# Designing a minibinder against a Novosphingobium cyclase

A proline, flanked by a glycine and a threonine, stiffens a loop on one side of this site. The target is a cyclase from Novosphingobium, or possibly one domain of it.

Target sequence: MTPAFEKDDAPVTSSRDIEPDRELFAETVTIARSAGELYAFWRDPNNVALLVGPMASIVPLEDDRVRWTIIGPTGAAATWVSAISEDRTGSTLFWQSEQGGDVESGGRIDFLDGGLRGAVVRVTLAFTLSARSLGRIMTSHLNRQVRAHVRRILRSFKQMMEAHEIATAARHRRLLNNPSQ

Starting binder: SSFSQLLRFFSEFLIAGAKEENGGKPVDPEKALKEAQKEMAKELKTEEDKKEFKRIFKEVLKILN

Folding the sequences together gives this model.
Amino acid sequence: MTPAFEKDDAPVTSSRDIEPDRELFAETVTIARSAGELYAFWRDPNNVALLVGPMASIVPLEDDRVRWTIIGPTGAAATWVSAISEDRTGSTLFWQSEQGGDVESGGRIDFLDGGLRGAVVRVTLAFTLSARSLGRIMTSHLNRQVRAHVRRILRSFKQMMEAHEIATAARHRRLLNNPSQ
Amino acid sequence: SSFSQLLRFFSEFLIAGAKEENGGKPVDPEKALKEAQKEMAKELKTEEDKKEFKRIFKEVLKILN
């Protein structure tokens, strides 16, 4: 299974608040937890690794870097390294891909205090396959699939944080397979 | 290679899209290849790249179709 294999839902309205020289999109979710708790979860890449699907992996590296790998159903792999480029403690993380990987990506995740309703989490992202300009001819399909994947990750994050459980990898996989329970 | 892996990812996207447009049914391999080559034409500038894409697309189509 690949991100391209997932069917797209209608996209949420996107924002282009950062880096206007690249195509950007935003996805949001409201989570009944404090912004600080949500930020602390995302600050640790081992936690974020729990949210990615079976076709993707995150391996933490030194100096706030992570290696991403995406594997498609026929064995195609895309690998790149991202680093935190700016950390606004408790509220925003920015990341930027390093040169030389298969993906060029940059973006931010915001944790916006919403009072008694919890926090609004917003991911704003640009994502392009780096080898040549091939990603541009697939822009609409790639963009739709990446947006759907980001929405899935944010829904899983909401379910995990609102469930009040300390997840293990095995229990986590079972909970993700039944998100309305 | 990194480039070959990306061509494979694109082949997966193109085939999945073509099948979806065909009601989920398998597509005609030669027709699908020609349409994929047309869609990639501006990005596959060298004959080497065109040959590599053709090889990879046919391989992926055989698996996914």

The binder has 65 residues, so any higher number belongs to the target. Every mutation is in the binder and is made on the best design so far. Structures and outcomes alike come from computation, with nothing measured in an experiment.

## The binder's first and second helices

The starting design has no reliable placement on the target, so its contacts are unknown. What would you expect L14->K, E39->Y and M40->K to do to binding?

They probably weaken it. The variant finds no reliable placement either. Trading two greasy side chains for lysines may disturb the binder's packing, but no contacts are available to confirm this.

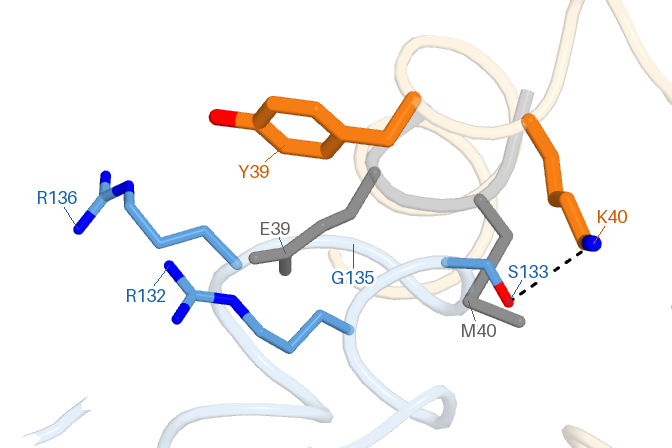
M40->K and E39->Y near target R132, S133, G135 and R136, with the old binder laid onto the new pose, old side chains gray, new ones orange and target residues blue. Throughout, dashed lines are the polar contacts of just the one model drawn; the text follows the consensus of the predictions, so the two can differ.

Do E12->Y, E39->M and E43->Y, which replace glutamates with no established partners, improve the fit?

No, predicted binding worsens. The position of the binder remains uncertain, leaving the cause open.

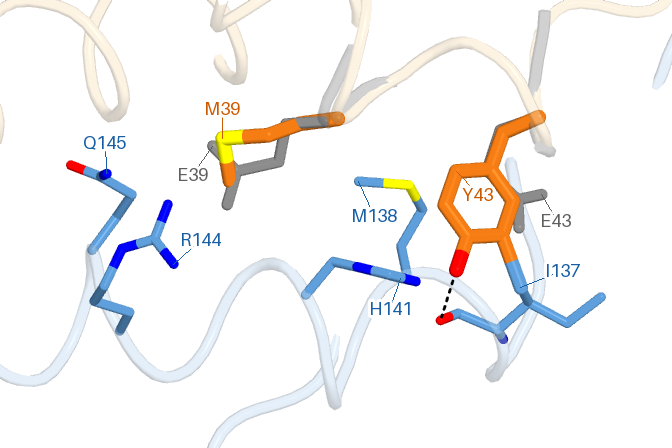
E43->Y and E39->M near target I137, M138 and H141, with the old binder laid onto the new pose.

F10 and L14, in the first helix, also lack established partners. Is it true that F10->Y and L14->A would leave binding unaffected?

No, binding is predicted to rise, and both mutations are kept. The binder now settles on the target, although neither new residue makes a steady contact. The smaller alanine might let the helix come closer, but the contacts do not explain the gain.

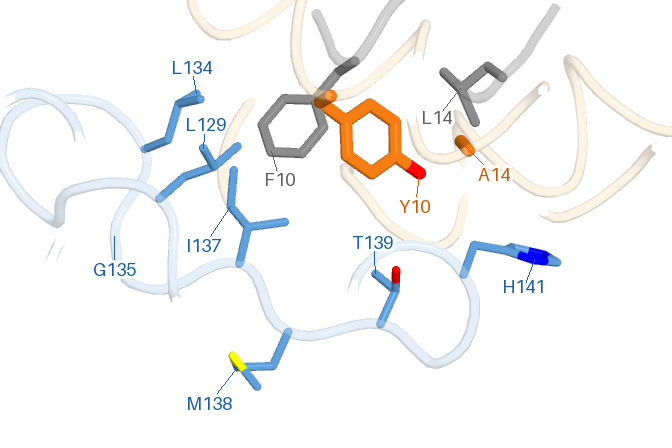
F10->Y and L14->A near target L129, L134 and M138.

## Between the target's proline loop and helix

Binder E12 lies against target G72, P73 and T74, hydrogen bonding to the backbone and side chain of T74, while F13 rests on L142 and Q145. Which binds more tightly, the E12->I and F13->Y variant or the best design so far?

The best design so far, by a wide predicted margin. The variant has no dependable pose. Isoleucine cannot supply the glutamate's hydrogen bonds, and tyrosine may crowd the target helix.

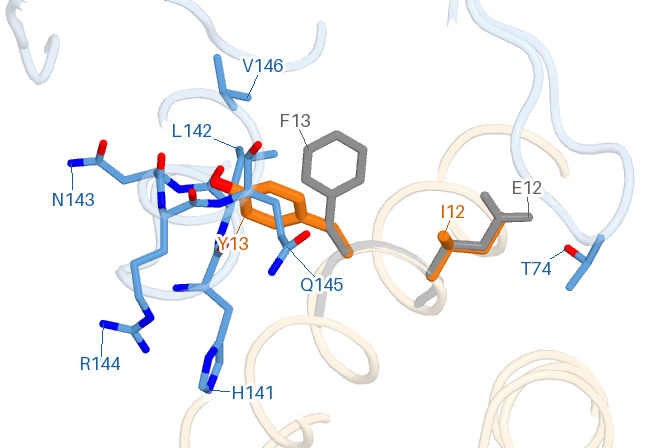
E12->I and F13->Y near target T74, L142 and Q145, with the variant laid onto the earlier design's pose.

Binder L6 touches target L134, R8 touches A76, and L64, in the third helix, meets P73 and T74. How would you describe the impact of L6->F, R8->A and L64->V?

Most likely very negative. The model can no longer place the binder with confidence. Shortening R8 and L64 may withdraw support around the proline loop, though L6->F could also contribute.

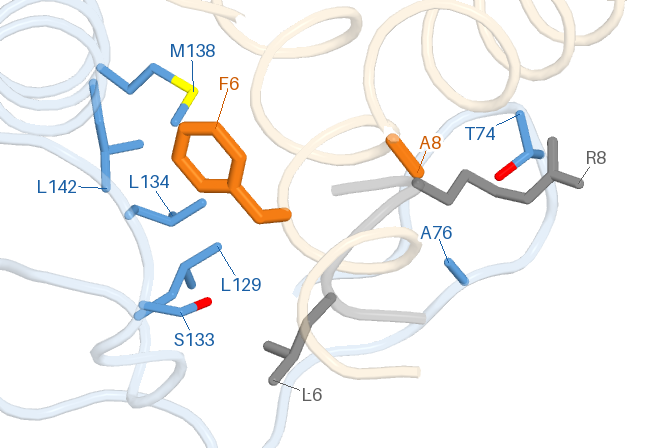
L6->F and R8->A near target T74, A76 and L134.

Binder G17 grazes target H141 and Q145, and E20 brushes R144 and Q145. Could G17->R and E20->D weaken the interaction?

Yes, the prediction is much weaker, with no settled pose. Arginine may need room that glycine leaves free, and it adds positive charge near R144.

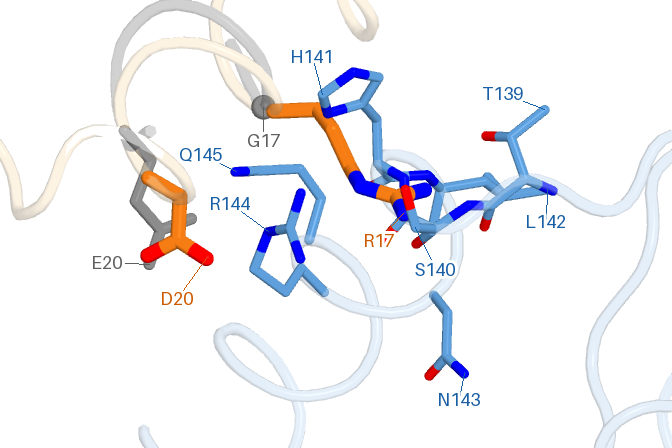
G17->R and E20->D near target H141, R144 and Q145, with the variant laid onto the earlier design's pose.

What would you expect from R8->D, E12->W and E20->R, given that the old residues meet target A76, the proline loop and, lightly, R144?

Probably much weaker binding. The placement becomes unreliable. Tryptophan cannot reproduce the glutamate's bonding to T74, and R20 could repel R144, but their effects cannot be separated from the charge reversal at position 8.

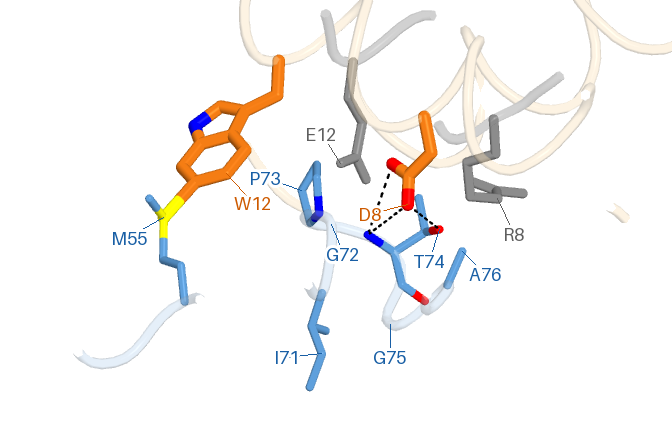
E12->W and R8->D near target P73, T74 and A76.

In the binder's third helix, I63 leans on target T74, and L64 on P73 and T74. Do I63->Y and L64->I improve complementarity?

No, modelled binding worsens and the pose becomes doubtful. Isoleucine, like the earlier valine, branches close to the backbone and may fit the loop less well than leucine. The tyrosine could also be too bulky.

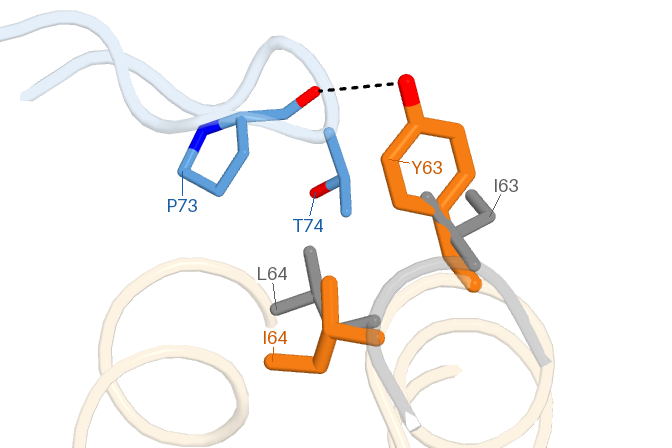
L64->I and I63->Y beside target P73 and T74.

Binder E12 holds target T74, while G17 and E20 skim the target helix around Q145. Would E12->I, G17->Q and E20->W leave binding unaffected?

No, it is expected to drop sharply, and no convincing pose remains. Lost hydrogen bonds to T74 and added bulk beside the helix are both plausible causes.

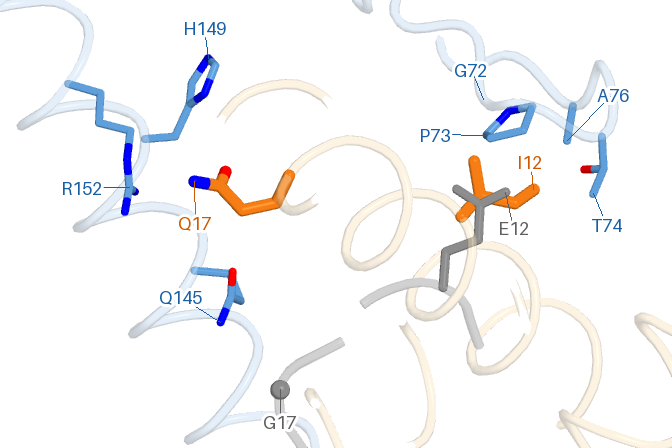
E12->I and G17->Q near target P73, T74 and Q145.

Binder R8 meets target A76, E12 bonds to T74, and F13 contacts L142 and Q145. Which binds more tightly, the R8->L, E12->D and F13->L variant or the best design so far?

The best design so far is predicted to, and the variant's placement is uncertain. Aspartate keeps the charge but is a carbon shorter, so reach may matter at position 12, although the leucines could account for the loss.

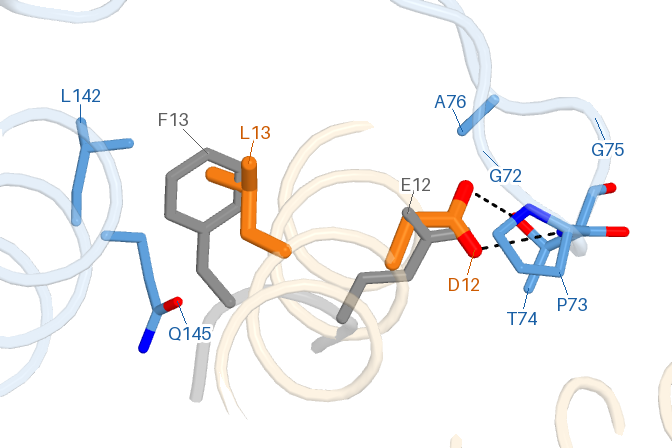
E12->D and F13->L near target T74, L142 and Q145.

## The target's strands and the stretch from R132 to Q145

Binder F9 nestles among target I70, A76, A78 and L129, while Y10 has no steady partner. How would you describe the impact of F9->Y and Y10->F?

Negative, most likely, with no trustworthy pose. A hydroxyl at position 9 may be unwelcome in such nonpolar surroundings. The variant also undoes part of the change that first settled the binder.

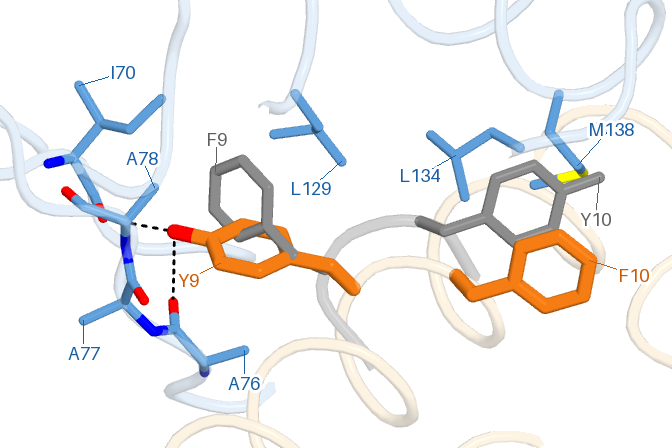
F9->Y and Y10->F near target I70, A78 and L129.

Binder F3 rests on target L134 and R8 on A76, while A18 makes no lasting contact. Could F3->H, R8->Y and A18->T weaken the interaction?

Yes, they likely do, and the pose is again uncertain. Histidine is a more polar partner for L134, and threonine suits a helix less than alanine, but no single cause stands out.

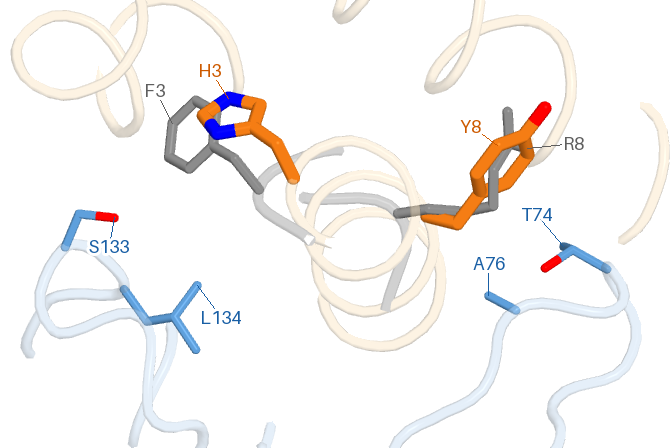
R8->Y and F3->H near target A76 and L134.

Binder L6 touches target L134, F13 lies on L142 and Q145, and E21 forms a salt bridge with R144. What would you expect L6->R, F13->V and E21->D to do?

They probably strengthen binding greatly, and all three are kept. V13 fits against M138, H141 and L142, D21 preserves the salt bridge, and R6 just grazes D102. In the binder's second helix, E35 gains contact with I137 and E39 forms a backbone hydrogen bond with G135, while third-helix V60 loses touch with T74. Valine, smaller than phenylalanine, tyrosine or leucine, may let the binder sit closer, though its share of the gain is not isolated.

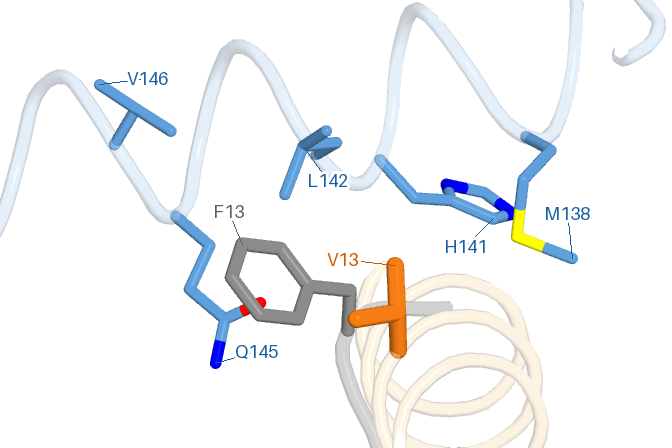
F13->V near target M138, H141 and L142.

Binder M40 contacts target M138, whereas K58 has no steady target partner. Do M40->L and K58->E improve the fit?

Yes, predicted binding improves, and both are carried forward. L40 still meets M138, the backbone of V13 gains a hydrogen bond to Q145, and E58 stays clear of the target. Leucine may offer firmer nonpolar packing than flexible methionine, but the charge reversal could help indirectly.

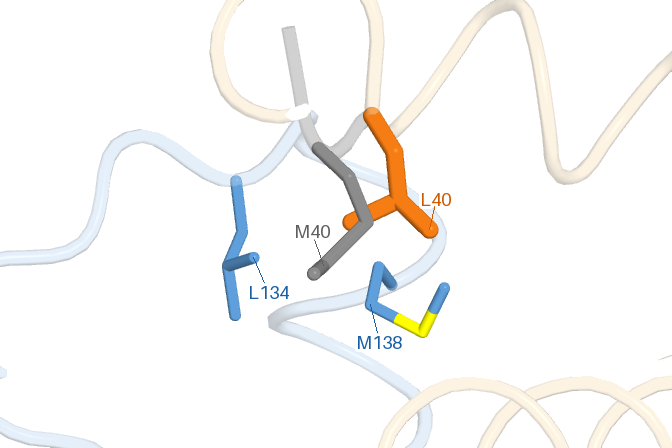
M40->L near target L134 and M138.

## Polar contacts across the site

Binder E12 still bonds to target T74, E20 now forms a salt bridge with R144, and E35 touches I137. Is it true that E12->I, E20->N and E35->D would leave binding unaffected?

No, computed binding drops steeply and the pose is lost. Isoleucine gives up the hydrogen bonds and asparagine the charge pairing, which probably loosens both sides of the interface.

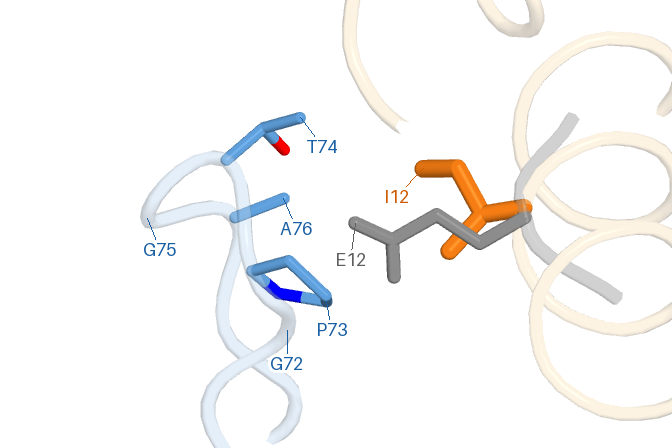
E12->I beside target G72, P73 and T74.

Binder Q5 hydrogen bonds to the backbone of target A77, and A14 now touches M138. Which binds more tightly, the Q5->Y and A14->V variant or the best design so far?

The best design so far leads by a large predicted margin. Y5 touches A77 without the hydrogen bond, and V14 still meets M138. Binder E39 loses its backbone bond to G135 and its contact with M138, and K42 leaves S133. The larger valine may push the second helix away, though the lost bond at position 5 could matter too.

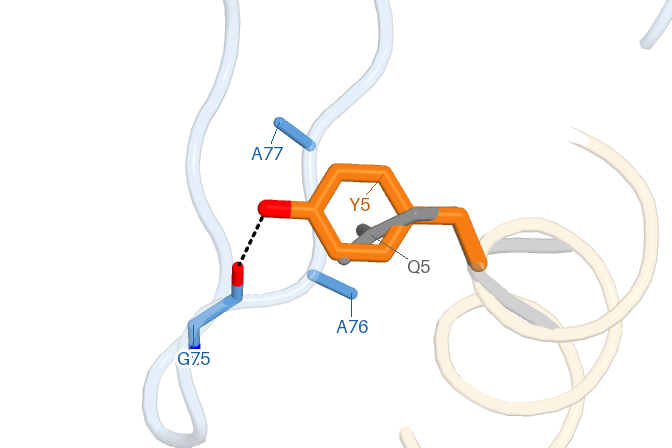
Q5->Y near target G75, A76 and A77.

Binder R8 now hydrogen bonds to target T74 while touching A76, and Y10 lies against L129 and L134 and bonds to R132. E39 bonds to the backbone from G135 through M138. How would you describe the impact of R8->L, Y10->E and E39->L?

Most likely strongly negative, with no credible pose. The leucine side chains cannot form hydrogen bonds, and glutamate lacks tyrosine's ring. E39 probably caps the start of the target helix, where exposed backbone amides welcome a carboxylate.

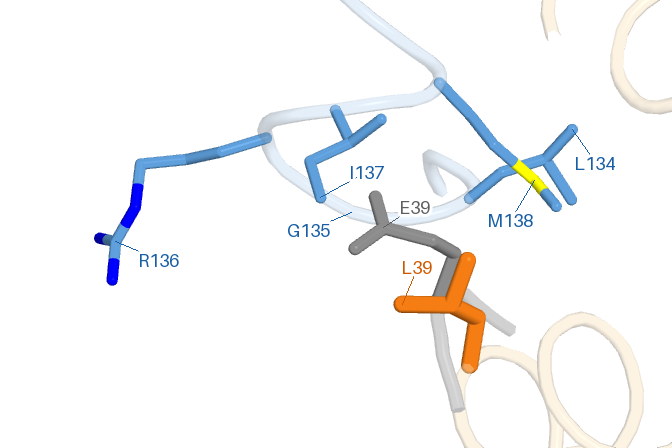
E39->L near target G135, R136, I137 and M138.

## What this target wants

The best design overall carries L6->R, F10->Y, F13->V, L14->A, E21->D, M40->L and K58->E. Its modelled interface is confident, and its predicted binding far exceeds that of the start.

Final binder: SSFSQRLRFYSEVAIAGAKEDNGGKPVDPEKALKEAQKELAKELKTEEDKKEFKRIFEEVLKILN

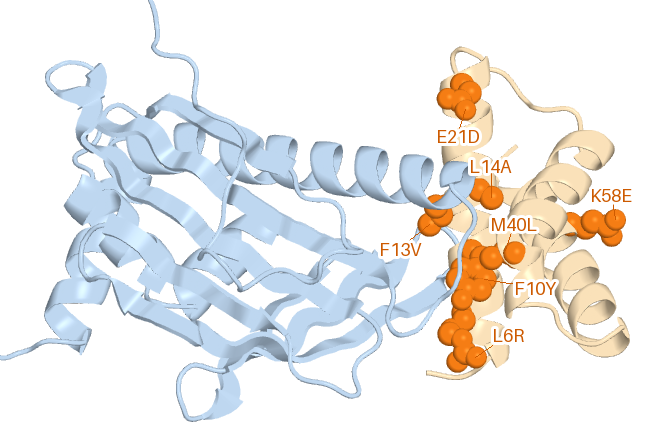
The final complex, with the target pale blue, the binder pale orange and side chains that differ from the start as orange spheres.

The predictions favor a nonpolar center: binder F9 and Y10 against target L129, small V13 and A14 against M138, and L40 beside them. Around it they favor precise polar partners: E12 and R8 for target T74, Q5 for the A77 backbone, E39 for the backbone of R136 to M138, and acids at 20 and 21 for R144. Binder I63 and L64 supply nonpolar cover for the proline loop.

They argue against bulk at binder positions 13, 14 and 17, a hydroxyl at 9, and replacing the hydrogen-bonding side chains with greasy ones. Because every variant combines mutations, these preferences for individual positions remain inferences.